Client: The target is a CHRD domain-containing protein from Pseudomonadota, possibly just one domain of it: MPPVQTLAVGSGTIDVAADGTVSGSVKTTGVDGMAAHIHHGAAGANGPVIIPLTKGDAGTWSVPAGAKLTPEQMKAYQAGELYVNVHSAANKGGEVRAQLKP

The starting nanobody, numbered sequentially along the chain, is: QVQLVESGGSLVQPGGSLRLSCAASGRTDLIYDVGWFRQAPGKEREFVAAIRWIFDDTNYADSAKGRFTLSRDNTKNTVYLQMNSLKPDDTAVYYCAAGSLSDDLSRPEEYHYWGQGTQVTVSS

Backbone model:
């Protein structure tokens, strides 16, 4: 049986279309989020912000309208090198993080 | 996507003051940390001071504490480094750098955009 991991919780979907258009949202609970973004970085590495997410109600963070990856960023996405990260005062480098799956 | 331009570097006498500016342009919505680093000839680039926008906190290297002050003007996307009581050891090229939110503002690896630098020379 695979182990079950209990985390401060994030859920939701970020979608990347074939033309590079990005959409979707994530929601966190148990986190006092101050900022959230899509970043360019491999698992275990930190990288630059590429898309800031818009804060909504109740711990929701949405991809802004018109968000689109460059060709270089699309390559990073296909390599599993984009991640979503929610930052808090307690964890300024990020509290909830997940790599985007192509 | 982000350009940083430093200005204000000059020749000054020991004990003098300078104010450096770092003007950001382009996708300034991608900037969350701004730091100042410096590099003297033959030395490694070293941390001077940095600020996180969103948490409104600042960090200073020990060499800068009490003499240097960071400030910013959000209407101009500009960060200032006020340098007082300058010493010959402060002679260096000063670089502005910008990054995403990080835990350790003193690490140059956490900054993803760098300016070209401005020369500060403290000499009698």
């Amino acid at each position: 049986m695979p182990p079950v991991q209990t985390l401060a919780v994030g859920s939701g979907t970020i979608d990347v279309a074939a033309d590079g258009t990005v959409s979707g949202s994530v929601k966190t609970t148990g986190v006092d989020g101050m900022a959230a973004h899509i970043h360019h970085g491999a698992a275990g590495a930190n990288g630059p912000v590429i898309i800031p997410l818009t804060k909504g109600d109740a711990g929701t963070w949405s991809v802004p309208a018109g968000a689109k990856l460059t060709p270089e960023q699309m390559k990073a996405y296909q390599a599993g090198e984009l991640y979503v990260n929610v930052h808090s005062a307690a964890n300024k480098g990020g509290e909830v993080r997940a790599q985007l799956k192509p | 996507q982000v350009q940083l331009v430093e200005s204000g570097g000059s020749l000054v006498q020991p004990g003098g003051s300078l104010r450096l500016s770092c003007a950001a342009s382009g996708r300034t919505d991608l900037i969350y940390d701004v730091g100042w680093f410096r590099q003297a000839p033959g030395k490694e680039r070293e941390f001077v001071a940095a600020i996180r926008w969103i948490f409104d906190d600042t960090n200073y290297a020990d060499s800068a504490k009490g003499r240097f002050t960071l400030s910013r003007d959000n209407t101009k996307n500009t960060v200032y480094l006020q340098m007082n009581s300058l010493k010959p050891d402060d002679t260096a090229v000063y670089y502005c750098a910008a990054g995403s939110l990080s835990d350790d503002l003193s690490r140059p690896e956490e900054y993803h955009y760098w300016g070209q630098g401005t020369q500060v020379t403290v000499s009698s």

Consultant: Every structure and binding outcome here comes from computation, not from experiment.

Client: The first step is H112R, in the binder's CDR3. How does it fare?

Consultant: It is predicted to bind far more weakly than the starting design, which stays as the parent. H112 rests against G47 and P48 in a target loop, whereas the arginine variant cannot be placed reliably. A long, flexible, charged side chain may be a poor substitute for a ring lying against glycine and proline.

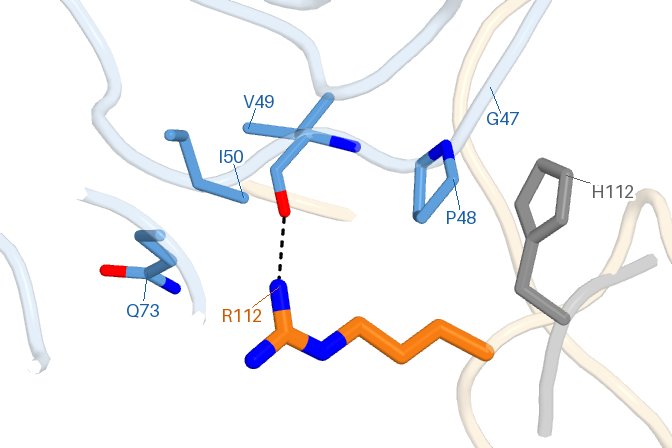
H112R is shown near target G47, P48 and V49, with the old side chain in gray, the new one in orange and target residues in blue. These views use one predicted model apiece and draw its polar contacts as dashes; the description keeps to bonds found in a majority of the models.

Client: What about D57N in CDR2?

Consultant: That is computed to be unfavorable, so it is dropped. D57 forms a salt bridge with the target's K92. Asparagine has much the same shape without the charge, and the resulting pose is uncertain. I infer that negative charge is useful beside this lysine.

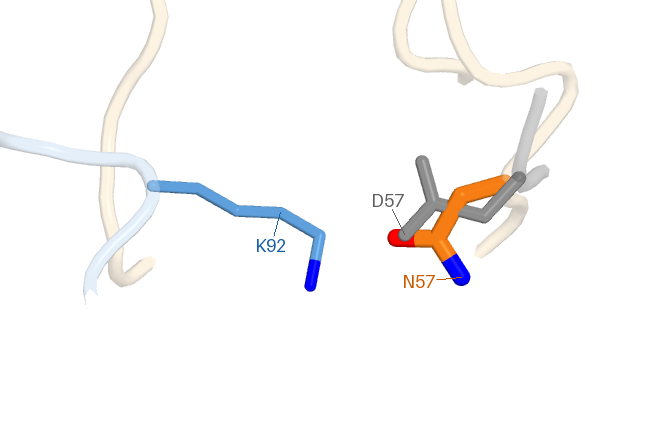
D57N is shown with target K92.

Client: And S100R in CDR3?

Consultant: It comes out far behind in the prediction. The parent's S100 hydrogen bonds to the backbone of target G47 and sits against V49. No dependable complex emerges with arginine, which is probably too bulky for a spot so close to the target's main chain.

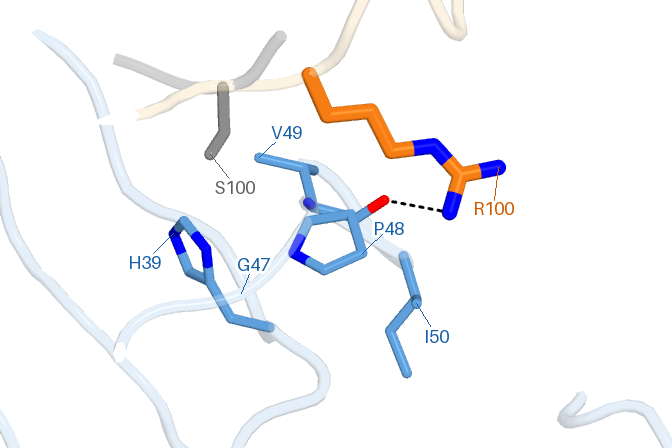
S100R appears alongside target H39, G47, P48, V49 and I50.

Client: Suppose the change there is S100N.

Consultant: This too is expected to be a much weaker binder, so serine stays. Asparagine could in principle replace the hydrogen bond to G47, but the model fails to settle on a pose. Polarity is apparently not enough, and even modest extra bulk may crowd the target loop.

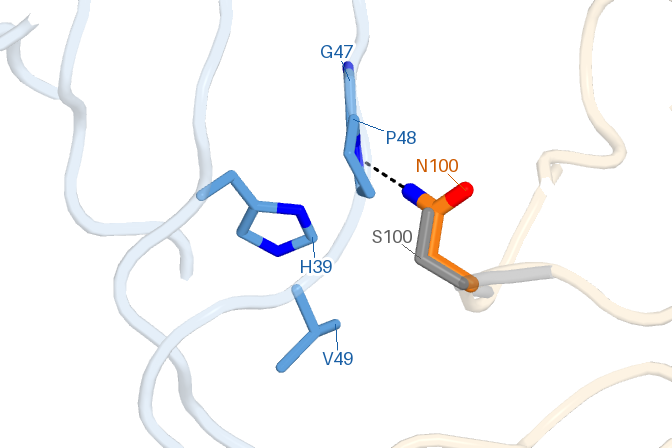
S100N is drawn with target H39, G47, P48 and V49.

Client: What does L101D do, one position along?

Consultant: The variant is predicted to bind more weakly and is set aside. L101 leans on H87, in a target strand, and with aspartate the binder's placement becomes doubtful. The likely costs are lost hydrophobic contact with the histidine ring and a charge that would have to shed water.

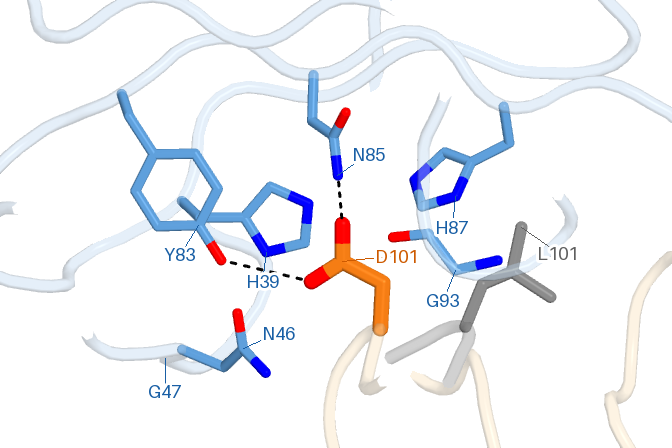
L101D is shown among target residues including H39, N85, H87 and G93.

Client: How does H112T compare with the parent?

Consultant: It is computed to be strongly unfavorable, and histidine remains. Threonine is short and branched, so it probably cannot cover target G47 and P48 as the ring does. The modelled complex is too uncertain to show what it touches instead.

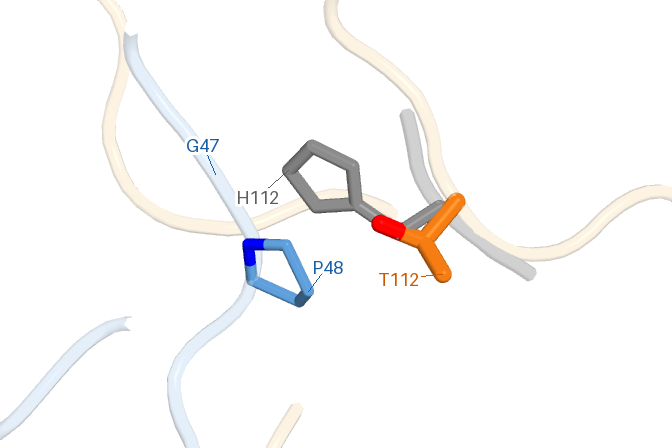
H112T is pictured beside target G47 and P48.

Client: What happens with D103M in CDR3?

Consultant: The prediction puts it behind the parent. D103 hydrogen bonds to the backbone of G93, in the target loop that also carries K92. Methionine is a poor hydrogen-bonding partner, and its variant has no trustworthy pose, which suggests that the polar link matters.

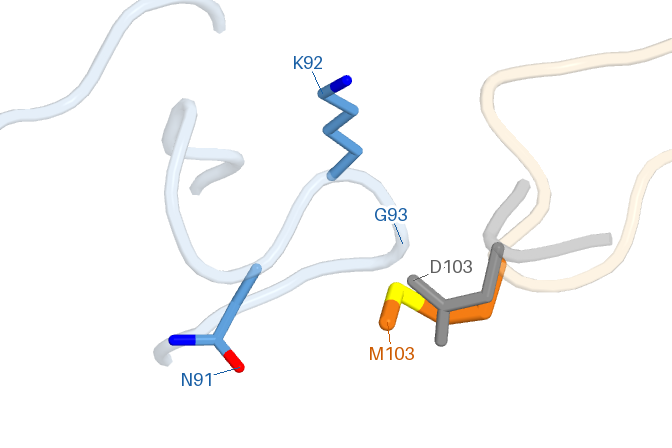
D103M is shown with target N91, K92 and G93.

Client: And D29I, over in CDR1?

Consultant: It is expected to be a weaker binder and is not kept. D29 only grazes target P52, and isoleucine makes no consistent contact, but the interface shifts around it. The binder's L30 loses its contacts with V49 and P52, and its Y32 loses a hydrogen bond to H37.

In exchange, binder R27 hydrogen bonds to the backbone of target I50, while binder F55 and L101 reach target H87 and H37, respectively. Those gains seem not to repay the disturbance to CDR1.

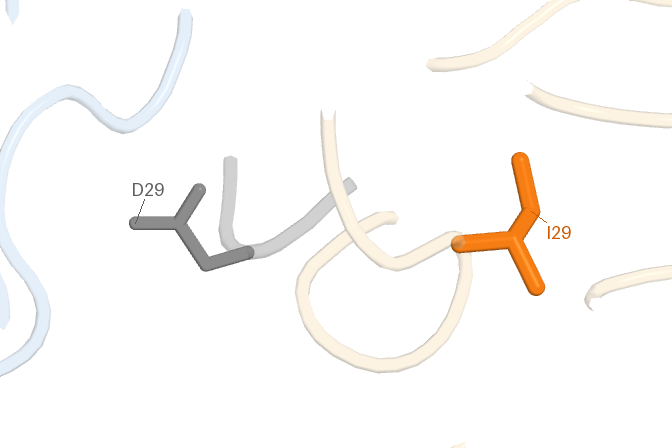
D29I is shown with the old binder laid onto the new pose and no target residue near enough to draw.

Client: What is the outcome for R52E in CDR2?

Consultant: It comes out about level in the prediction, so the parent keeps arginine. Binder R52 lies against target K92 even though both are positive. Glutamate removes that repulsion, but it forms no salt bridge or other lasting contact with the target. Relief of the repulsion and loss of the packing may roughly cancel.

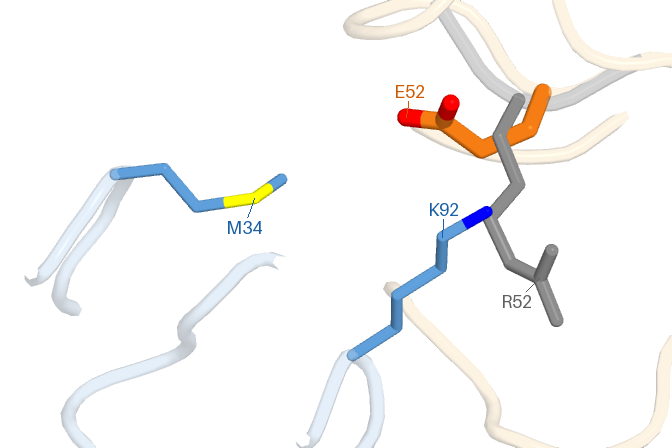
R52E is drawn with target M34 and K92.

Client: And R52K?

Consultant: Lysine is predicted to bind much more weakly, and it is discarded. It retains the positive charge that sat beside target K92, but the model can no longer position the binder with any certainty. Lost packing alone cannot explain this, since glutamate gives that up at no clear cost.

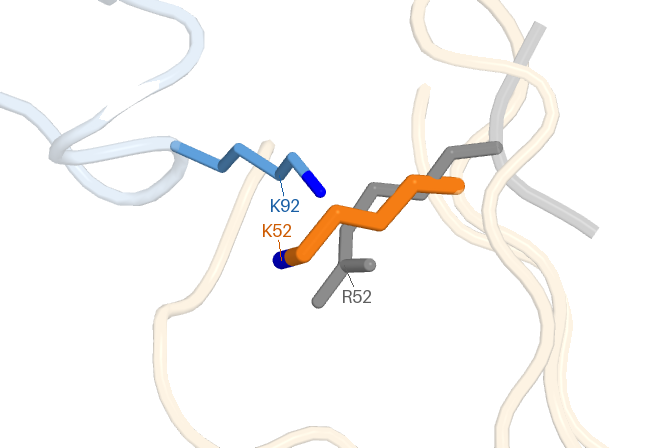
R52K is shown next to target K92.

Client: What do you expect from H112L?

Consultant: A much weaker binder, according to the prediction, so the parent stands. Leucine offers hydrophobic bulk where histidine meets target G47 and P48, yet it yields no reliable pose. Taken with arginine and threonine, this suggests that the surface prefers a flat ring.

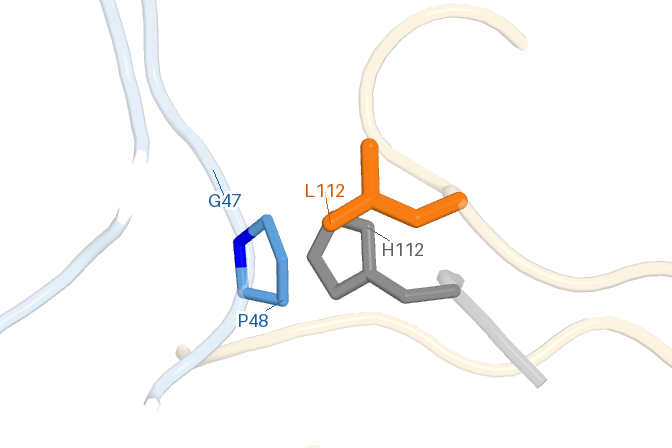
H112L appears with target G47 and P48.

Client: How about L30Q in CDR1?

Consultant: That change is computed to be highly unfavorable, and leucine is retained. L30 nestles against target V49, I50 and P52, a hydrophobic patch where a loop runs into a strand. Glutamine's polar amide is presumably a poor match for those side chains, though its pose is too unsure to inspect.

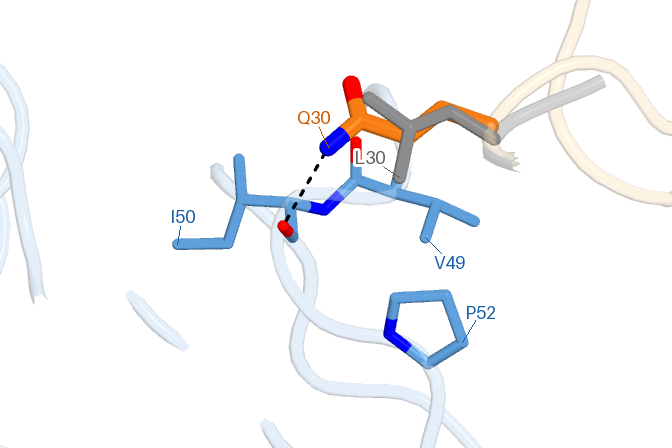
L30Q is pictured with target V49, I50 and P52.

Client: What does H112Y give?

Consultant: It is predicted to bind more tightly and becomes the parent. Tyrosine keeps histidine's contacts with target G47 and P48 and adds a hydrogen bond to the G47 backbone. Meanwhile, the binder's S100 switches its own hydrogen bond from the backbone of G47 to that of V49.

An aromatic ring stacks well on proline and on glycine's exposed backbone. Keeping a ring while adding a polar link plausibly sets tyrosine apart from arginine, threonine and leucine.

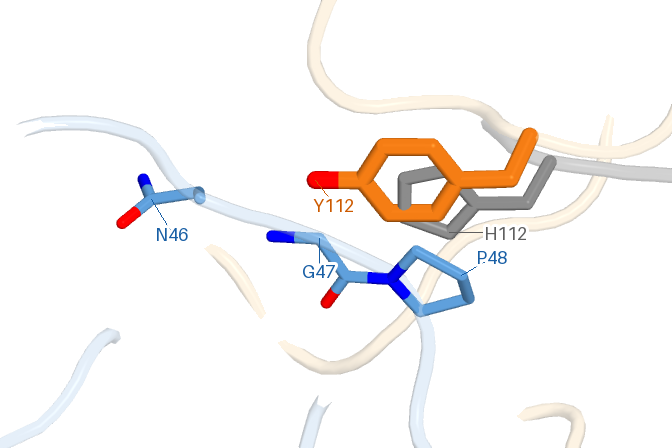
H112Y is shown beside target N46, G47 and P48.

Client: With Y112 in place, what does D29G do?

Consultant: It falls behind the new parent in the prediction, so aspartate stays. The faint contact with target P52 disappears, which seems too little to account for the result. Since isoleucine and glycine are both computed to be unfavorable, D29 may help hold CDR1 in shape.

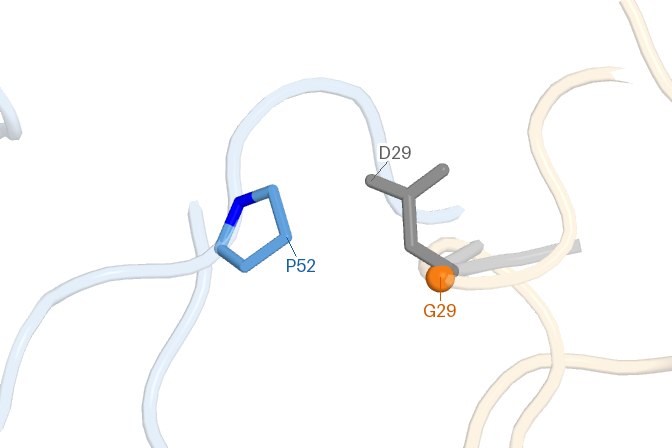
D29G is drawn with target P52.

Client: And D103N?

Consultant: Predicted binding is essentially unchanged, and the change is not carried forward. Asparagine preserves aspartate's hydrogen bond to the backbone of target G93. Set beside the methionine result, this implies that the position needs a hydrogen-bonding group but can do without a charge.

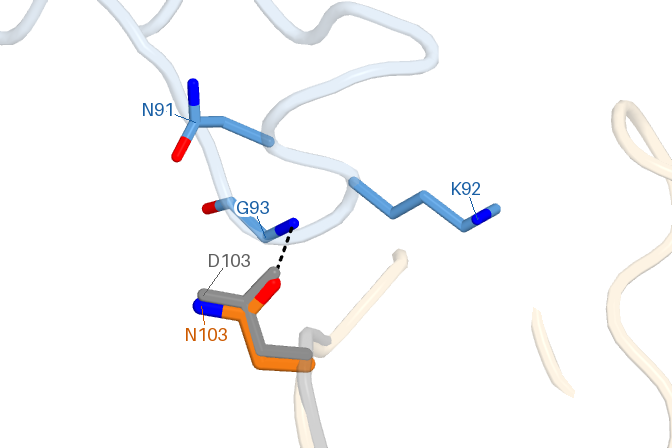
D103N appears with target N91, K92 and G93.

Client: How does S100A turn out?

Consultant: It is expected to be a stronger binder, giving a new parent, H112Y/S100A. Before the change, serine touches target P48 and V49 and hydrogen bonds to the V49 backbone. Alanine keeps only the P48 contact.

Fewer contacts do not by themselves explain a gain, but a hydroxyl must give up water to enter an interface, and this one may not repay that cost. Small size appears to matter most, which also fits arginine and asparagine, although those were tried before Y112 was present.

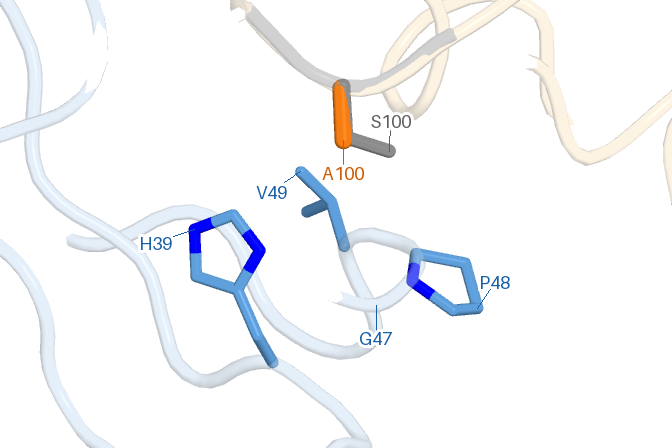
S100A is shown with target H39, G47, P48 and V49.

Client: What about W53L in CDR2?

Consultant: The change is computed to be favorable and joins the other two in the parent. Neither tryptophan nor leucine touches the target consistently, so the contacts offer no explanation. A smaller side chain might let its binder neighbors R52, I54 and F55 settle differently, but that is conjecture.

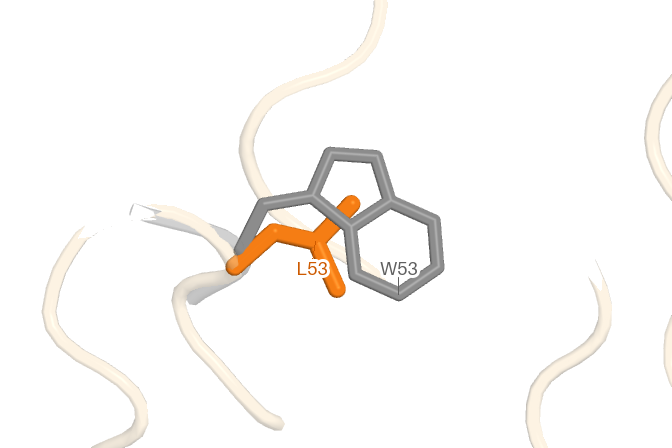
W53L is shown with no target residue close enough to be drawn.

Client: And R52I on that parent?

Consultant: It comes out well behind in the prediction, a large loss, so arginine stays. Isoleucine still touches target K92 and removes the like-charge pairing, but the binder's F55 loses its contact with target S88. The branched side chain may disturb how CDR2 sits. With glutamate about neutral and lysine far behind in the earlier predictions, no simple charge rule describes this position.

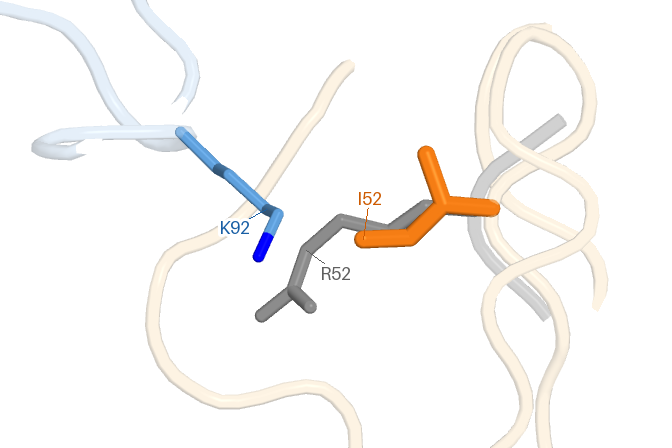
R52I is pictured beside target K92.

Client: Which design is best overall?

Consultant: It is H112Y/S100A/W53L, predicted to bind far more tightly than the starting nanobody, with a confidently modelled interface. Binder E110 now touches target N46 and hydrogen bonds to it, while binder D57 rests against K92 without the original salt bridge. Neither difference can be assigned to a particular change.

Its sequence is: QVQLVESGGSLVQPGGSLRLSCAASGRTDLIYDVGWFRQAPGKEREFVAAIRLIFDDTNYADSAKGRFTLSRDNTKNTVYLQMNSLKPDDTAVYYCAAGALSDDLSRPEEYYYWGQGTQVTVSS

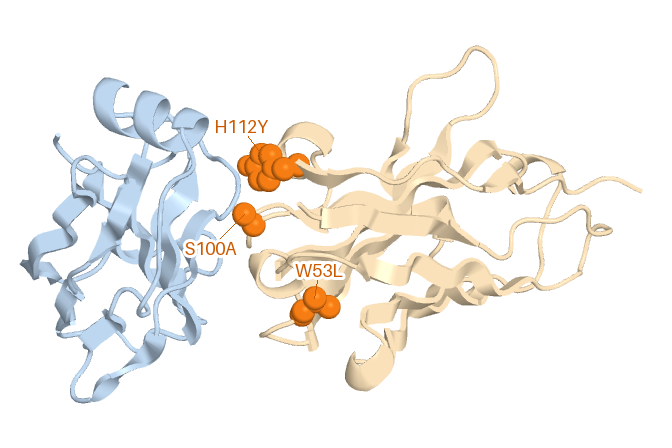
The whole final complex is shown with the target in pale blue, the binder in pale orange and the side chains that differ from the start as orange spheres.

Client: So what does this target want from a binder?

Consultant: Along the target's N46 to P52 stretch, the predictions favor close packing. Binder position 112 wants a flat ring on G47 and P48, with tyrosine best among those tried. Position 100 wants something small, preferably alanine, and position 30 suits a hydrophobic leucine against V49, I50 and P52.

Around the target's H87 to G93 stretch, they favor leucine at binder position 101, a hydrogen-bonding aspartate or asparagine at 103, and aspartate at 57 near K92. Binder Y32 on target H37 and V49, and binder I54 and F55 on target M34, also carry the modelled interface, with F55 reaching S88, A89 and K92 as well. Those three were never varied. At the margins, aspartate is favored at 29 and leucine over tryptophan at 53.

The predictions argue against losing the ring at 112, adding bulk at 100, putting polar groups at 30 or 101, and removing the hydrogen bond at 103. They also disfavor lysine or isoleucine at 52, even though arginine looks mismatched beside the target's K92.